The target was a cupin from Actinomycetes, or possibly a single domain of that protein.

Target sequence: MDGDADRNGEEERPRQFFFDVNELPGRTNVDIMGDSEETRQYLDLFGRDLVTRTILQSPQLCVYHETAAPGEKVKPHRHGTHQLNYVLRGELIFGRRHVGAGMGFFTPDLLYAWRAGDEGAEWIEIHAGQPGIFVDQRSS

The binder was a nanobody (VHH) of 116 residues, with this starting sequence: QLQLVESGGGLVQAGGSMRLSCAASGTFFDVLMGWHRQAPGKQRELVAKIFLTKIKYDDSVKGRFTISRDNTKNTVYLQMNSLKVEDTAVYYCAAKHFLDGLKEYWGQGTQVTVSS

This is the structural model for those sequences.
């Protein structure tokens, strides 16, 4: 069973847990990064109004609940992980592709950008590993 | 845990060149990397940093030092040219973890000694 006690002191397994996203603290990009000359590039990429709630953060798997304000834009970036987004409400718009409730998006660490629709968007964001932020093309 | 390992330091004559490397091991997920240095009896000071598309240098090294990043090797470099005796210091690599509250990680440091 995953999540049982450490067998040899060299590995820890994540604990089994239940969650309610409405009880998780939401953090804006300003809350996460601060608002300084150093971090303003990040805020310019992702905006100030994106709100993140952490469901799970571990070396193998990270899962976040995200909300974006209407019309919010995110510039081209990648996270260094295989990533899957599943939209709960509103829509994310990738070029000509509208991704609404019940739809999703997968990327194997390729550059992407999006805009939230006129009613914003709410989605679950899943990463195989811990995400970073990169703005350059991945070298193959 | 993110670990940073510096290499490339040593002894060099004034006017010479040296390249430092900082390899990150473990899962790579930082967005801000840089080099700092600490001369004997002085406070640690920023030398150069790279964050997404922007690079910043301390005025004392501008035009002589170049920071670069190879994401395929999880490595940051500091190319140091036209070295001066006052560049003598322990050089530290630093990284800030994006989703860990910008927690700072530091390497162990590598000594650079510039002789006249």
């Amino acid at each position: 069973m995953d999540g049982d006690a450490d067998r040899n002191g060299e590995e820890e397994r994540p604990r089994q847990f239940f969650f309610d996203v409405n009880e998780l603290p939401g953090r804006t990009n300003v809350d996460i990064m601060g608002d300084s000359e150093e971090t303003r590039q990040y805020l310019d990429l992702f905006g100030r109004d994106l709100v993140t709630r952490t469901i799970l953060q571990s070396p193998q798997l990270c899962v976040y609940h995200e909300t974006a304000a209407p019309g919010e834009k995110v510039k081209p970036h990648r996270h260094g992980t295989h990533q899957l987004n599943y939209v709960l409400r509103g829509e994310l718009i990738f070029g000509r592709r509208h991704v609404g409730a019940g739809m999703g998006f997968f990327t194997p660490d390729l550059l992407y950008a999006w805009r939230a629709g006129d009613e914003g968007a709410e989605w679950i964001e899943i990463h195989a590993g811990q995400p970073g932020i990169f703005v350059d093309q991945r070298s193959s | 845990q993110l670990q940073l390992v510096e290499s490339g330091g040593g002894l060099v004559q004034a006017g010479g060149s040296m390249r430092l490397s900082c390899a990150a091991s473990g899962t790579f997920f930082d967005v801000l990397m840089g080099w700092h240095r600490q001369a004997p009896g002085k406070q640690r000071e920023l030398v150069a940093k790279i964050f997404l598309t922007k690079i910043k240098y301390d005025d004392s090294v501008k035009g002589r030092f170049t920071i670069s990043r190879d994401n395929t090797k999880n490595t940051v470099y500091l190319q140091m040219n036209s070295l001066k005796v006052e560049d003598t210091a322990v050089y530290y690599c630093a990284a800030k973890h994006f989703l860990d509250g910008l927690k700072e990680y530091w390497g162990q440091g590598t000594q650079v000694t510039v002789s006249s």

The site on the cupin combined helical residues (including Ile32, Met33, Glu38, Thr39, Gln41 and Tyr42), the strand residues Gln57, Cys62 and Tyr64, and loops that included the stretch from Gln130 to Asp136. Numbering is sequential along each chain and follows no antibody scheme.

Every structure, and every gain, loss or tie, was estimated by computation rather than measured. Each step made one or more swaps in the reference, meaning the best binder so far, and was compared with it.

Step 1 combined Phe28Ile in CDR1 with His97Asp in CDR3, and this binder was predicted to be a weaker hit than the reference. The swaps replaced an aromatic ring with a branched aliphatic side chain and added a negative charge. Neither the starting nanobody nor the variant could be placed reliably on the target, so no contacts explained the loss.

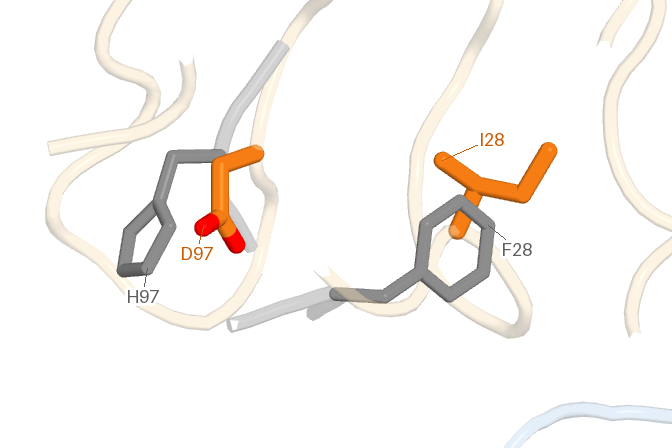
Phe28Ile and His97Asp are shown with the old binder laid onto the new pose, old side chains in gray and new ones in orange, and no target residue (blue in other close-ups) near enough to draw. In every panel, a dashed line is a polar contact in that particular model; a bond that most other predictions lack is treated as absent in the text.

In step 2, Leu99Gln in CDR3 probably made little difference to binding. A polar amide served about as well as a hydrophobic side chain, though the binding mode remained unresolved. The reference kept Leu99.

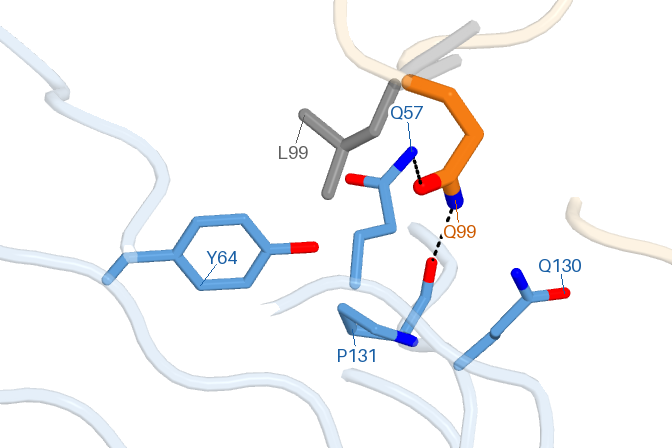
Leu99Gln is shown with target Gln57, Tyr64, Gln130 and Pro131.

In step 3 of our computational screen, Phe28Trp, Lys49Asn, Lys54Leu and Phe98Val were together predicted to weaken binding. They enlarged a ring in CDR1, took two positive charges from CDR2 and removed a ring from CDR3. With no dependable model of the complex, the loss could not be traced to any one swap.

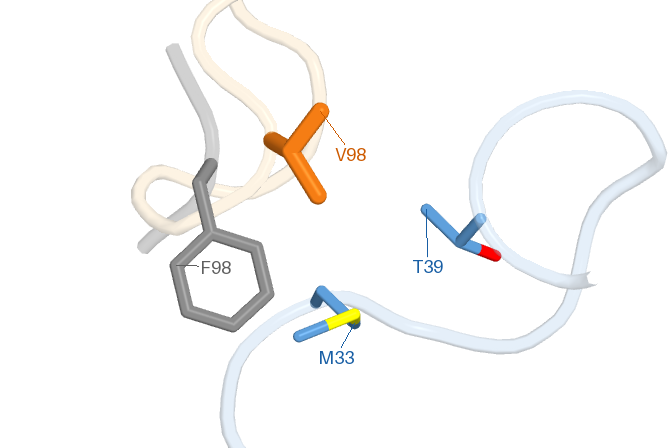
Phe98Val is shown with target Met33 and Thr39, with the old binder laid onto the new pose.

With Lys49Arg and Lys54Leu introduced into CDR2 in step 4, the predicted affinity for the target fell. The first swap kept a positive charge on a larger group, while the second made a charged position hydrophobic. How the nanobody sat was still uncertain, and both swaps were dropped.

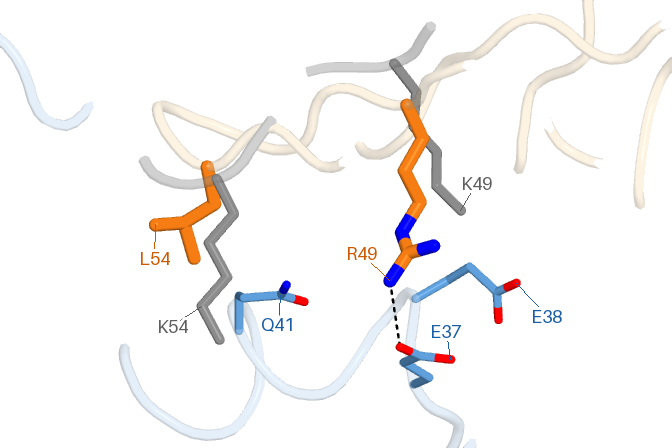
Lys49Arg and Lys54Leu are shown with target Glu37, Glu38 and Gln41.

The step 5 binder, with Thr27Asn, Lys54Gln, His97Thr and Leu99His, was predicted to be a hit comparable to the reference. These polar replacements across all three CDRs produced no well-defined interface, and none was kept.

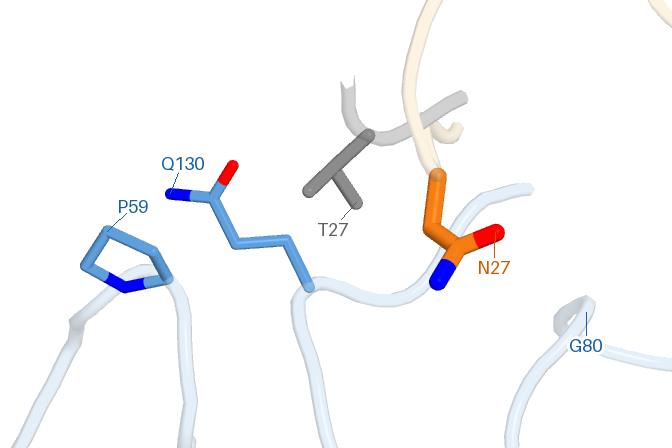
Thr27Asn is shown with target Pro59, Gly80 and Gln130.

In step 6, Val31Trp in CDR1 probably impaired binding, according to the prediction. Tryptophan can bury a large surface if it has room, but the complex was too uncertain to show why it fared worse here.

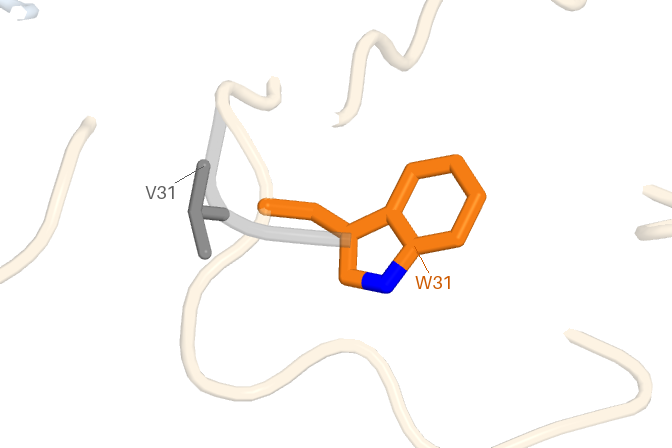
Val31Trp is shown with the old binder laid onto the new pose and no target residue near enough to draw.

In step 7, Leu52His in CDR2 was predicted to weaken binding. An aliphatic side chain gave way to a more polar ring. This suggested a preference for leucine's shape or hydrophobicity, although there were no trustworthy contacts to compare. The starting nanobody remained the reference.

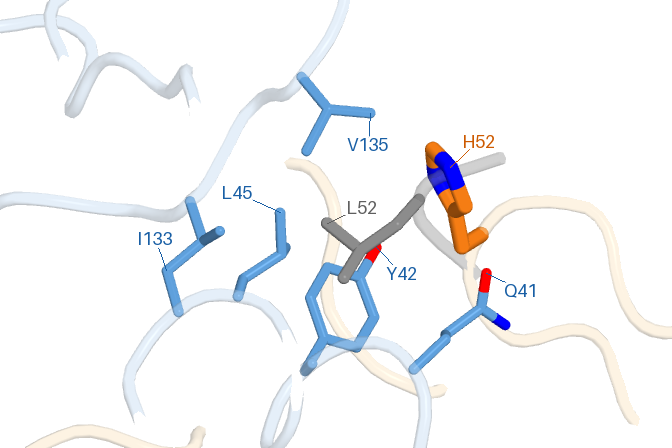
Leu52His is shown with target Gln41, Tyr42, Leu45, Ile133 and Val135.

With Phe29Ser, Asp30Ile, Lys54Ser and Leu99Gln introduced in step 8, the predicted affinity rose. For the first time, the nanobody took up a credible position on the cupin. In CDR1, Ile30 rested against target Ile133, and Ser29 grazed target Pro131 and Gly132. Ser54 in CDR2 made a backbone hydrogen bond to target Gln41, while Gln99 in CDR3 just reached target Ile32.

Replacing a carboxylate with a hydrophobic group beside a target isoleucine was a plausible source of the gain, especially as Leu99Gln alone had been neutral. No variant isolated Asp30Ile, however. All four swaps entered the new reference.

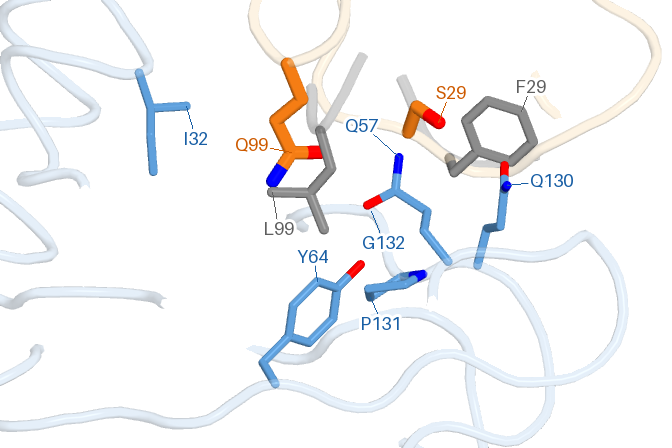
Leu99Gln and Phe29Ser are shown with target Ile32, Gln57, Tyr64, Gln130, Pro131 and Gly132.

The step 9 binder, with His97Asp in CDR3, was predicted to be a stronger hit than the reference and replaced it. Neither the histidine nor the aspartate kept up any contact with the target, so the effect may have been indirect, through loop shape or overall charge.

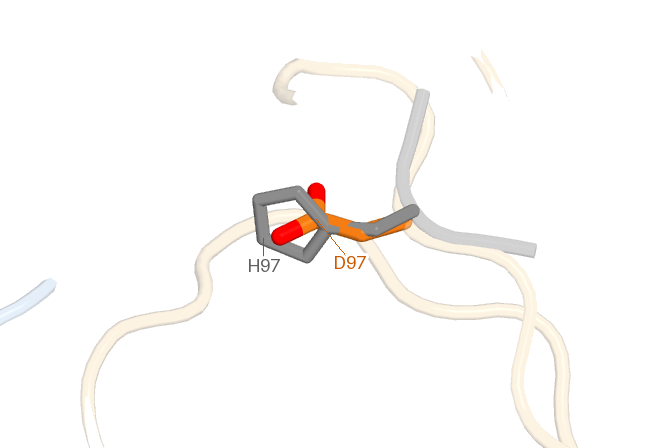
His97Asp is shown with no target residue near enough to draw.

In step 10, Phe28Tyr, Ile30Val, Leu52Ser and Phe98Val probably impaired binding severely, judging by the prediction. In the reference, binder Phe28 made a backbone hydrogen bond to target Gln130. Binder Ile30 lay against target Met33, Tyr42 and Ile133, binder Leu52 against target Gln41, Tyr42 and Ile133, and binder Phe98 against target Met33 and Thr39. The variant could no longer be placed reliably and was discarded. Shrinking three side chains on one largely hydrophobic surface likely removed too much packing, though their separate costs were unknown.

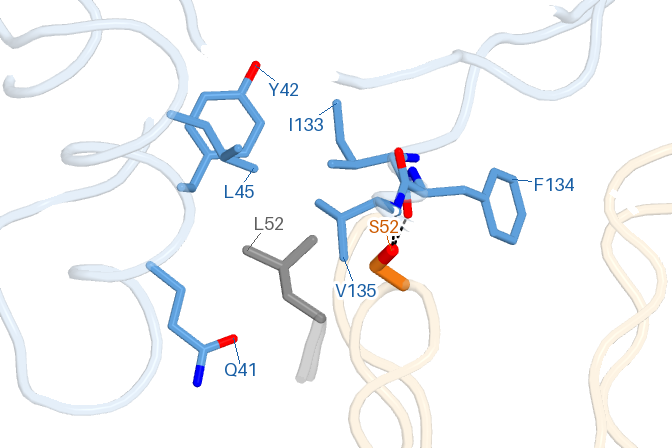
Leu52Ser is shown with target Gln41, Tyr42, Leu45, Ile133, Phe134 and Val135.

In step 11 of the screen, Leu52Arg and Phe98Met were predicted to weaken binding greatly. The defined binding mode again disappeared, and the reference stood. Arginine put a long, charged side chain where leucine had met target Tyr42 and Ile133, and flexible methionine replaced the flat ring on target Met33 and Thr39. Either could have been responsible, but histidine, serine and arginine at binder position 52 had now all accompanied losses, consistent with a need for a nonpolar residue.

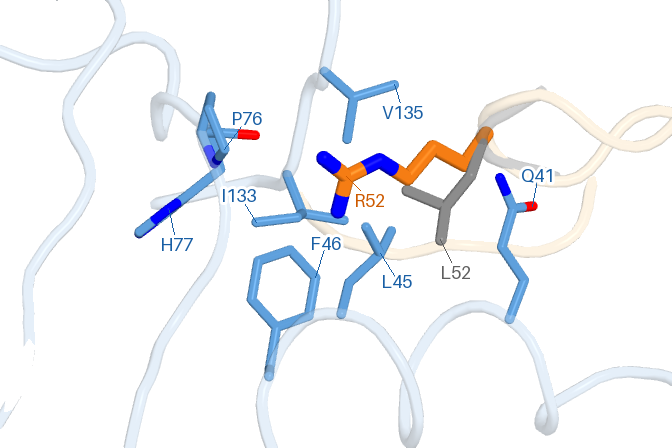
Leu52Arg is shown with target Gln41, Leu45, Phe46, Pro76, His77, Ile133 and Val135, with the variant laid onto the earlier design's pose.

With Phe28Ile introduced in step 12, the computed affinity rose, and this binder became the reference. The backbone hydrogen bond from binder position 28 to target Gln130 gave way to light contact with target Gln130, Pro131 and Gly132, which did not readily explain a gain. The reference now carried both Phe28Ile and His97Asp, the pair that had been unfavorable in step 1. Their value evidently depended on the background established in step 8.

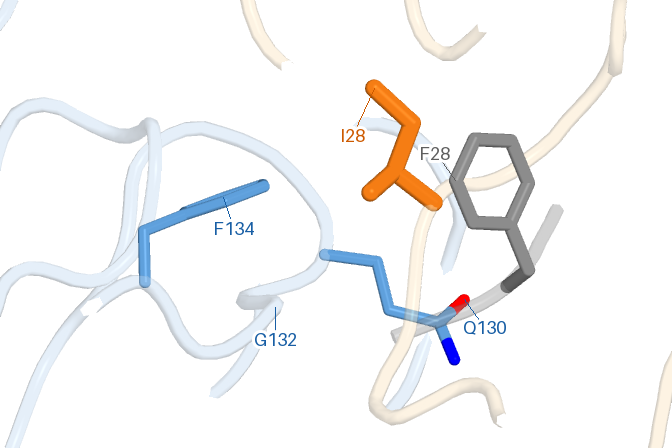
Phe28Ile is shown with target Gln130, Gly132 and Phe134, with the old binder laid onto the new pose.

The step 13 binder, with Ser29Phe and Gln99Met, was predicted to be a stronger hit than the reference. Serine had only skimmed target Pro131, Gly132 and Ile133, whereas the restored phenylalanine packed against target Gln57, Cys62, Gln130 and Pro131, spanning strand and loop residues. Binder position 99 stayed peripheral, brushing target Arg27, Ile32 and Gln57 instead of Ile32, Gln57 and Pro131. The contacts pointed toward the ring, but the swaps were not tested apart. Both were carried forward.

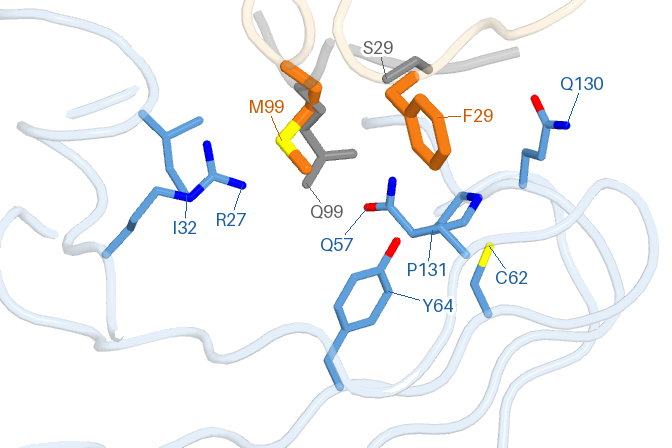
Ser29Phe and Gln99Met are shown with target Arg27, Ile32, Gln57, Cys62, Tyr64, Gln130 and Pro131.

In step 14, Ile28Leu probably caused a large loss of binding, as modelled. Isoleucine had lightly touched target Gln130 and Pro131, while leucine reached only Gln130. Nearby, binder Thr27 gained a hydrogen bond to target Gln130, but binder Phe29 lost its packing on target Cys62. Moving the side chain's branch point may have shifted CDR1 and unseated the neighboring ring, although such modest changes did not fully explain the size of the drop. Ile28 stayed.

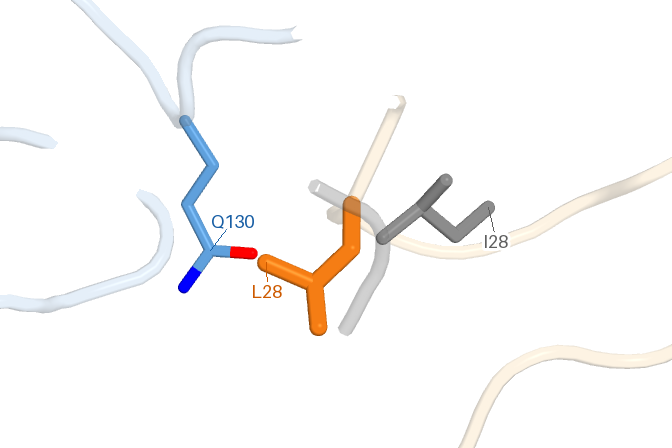
Ile28Leu is shown with target Gln130.

In step 15, Thr27Ser, Ile28Thr, Ile30Met and Phe51Val were predicted to weaken binding sharply. Binder positions 30 and 51 both lost target Met33. Met30 only grazed target Tyr42 and Ile133, while Val51 in CDR2 still lay against that tyrosine. Binder Phe29 also stopped packing on target Gln57, Cys62 and Gln130 and met target Ile133 instead.

Binder Ser27 brushed target Gln130 as threonine had, and Thr28 sat more closely on target Gln130 and Pro131. New hydrogen bonds joined the backbone of binder Val31 to target Tyr42, and binder Ser54 to target Gln41. These additions apparently could not make up for the lost packing, and the reference was unchanged.

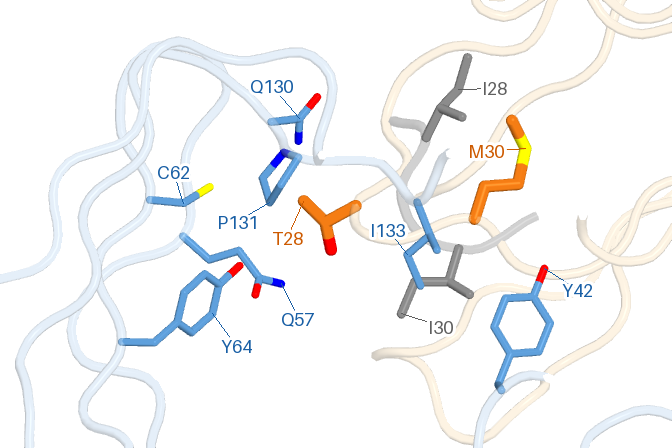
Ile30Met and Ile28Thr are shown with target Tyr42, Gln57, Cys62, Tyr64, Gln130, Pro131 and Ile133.

With Ile28Thr, Ile30Leu, Ile55Thr and Leu102Gly introduced in step 16, the predicted affinity fell. Binder Thr28 made no lasting contact, and Leu30 kept target Met33 and Tyr42 but lost Ile133. Binder Phe29 again traded target Gln57, Cys62 and Gln130 for Ile133, suggesting a less favorable arrangement of CDR1. Positions 55 in CDR2 and 102 in CDR3 had no stable partner on the target before or after, though indirect effects remained possible.

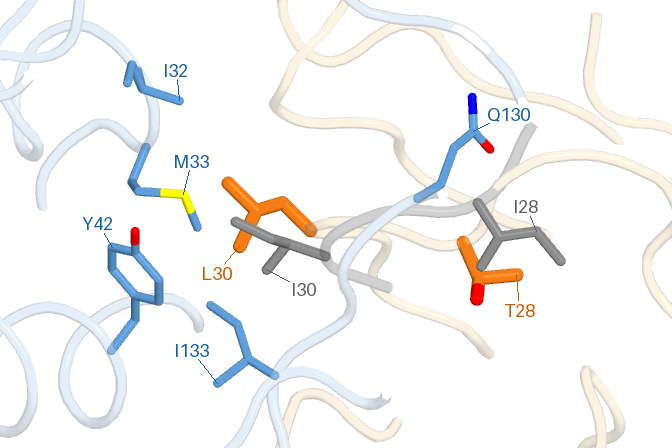
Ile30Leu and Ile28Thr are shown with target Ile32, Met33, Tyr42, Gln130 and Ile133.

The best design overall came from step 13. It differed from the start by Phe28Ile, Asp30Ile, Lys54Ser, His97Asp and Leu99Met, with position 29 back at phenylalanine. It was predicted to bind far better than the starting nanobody, and its interface was modelled with moderate confidence.

Final sequence: QLQLVESGGGLVQAGGSMRLSCAASGTIFIVLMGWHRQAPGKQRELVAKIFLTSIKYDDSVKGRFTISRDNTKNTVYLQMNSLKVEDTAVYYCAAKDFMDGLKEYWGQGTQVTVSS

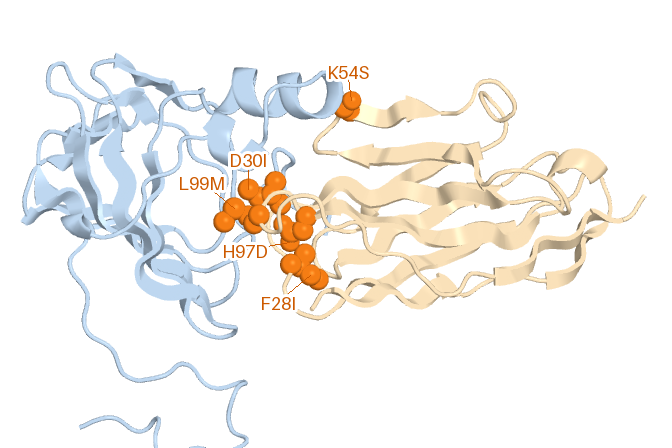
The whole final complex is shown with the target in pale blue, the binder in pale orange and the side chains that differ from the start as orange spheres.

Overall, the predictions favored a binder that covered target Met33, Tyr42 and Ile133 with closely fitting hydrophobic side chains: isoleucine at binder position 30, leucine at 52 and phenylalanine at 51 and 98. They also favored phenylalanine at 29 reaching target Gln57 and Cys62. Once the binding mode was established, isoleucine at 28 and aspartate at 97 each helped despite little or no direct contact.

Polar contacts completed the modelled interface, although none was tested in isolation. Binder Lys49 and Lys96 formed salt bridges with target Glu38, which binder Leu32 also lay against, and binder Thr53 and Ser54 hydrogen-bonded to target Gln41. Framework Asn71 rested on target Phe134 and hydrogen-bonded to target Asp136.

The predictions argued against polar or charged residues at binder position 52, against shrinking several packing side chains together, and against CDR1 changes that drew Phe29 off target Cys62. Here they favored preserving side-chain shape over adding hydrogen bonds, down to the choice of isoleucine over leucine at position 28.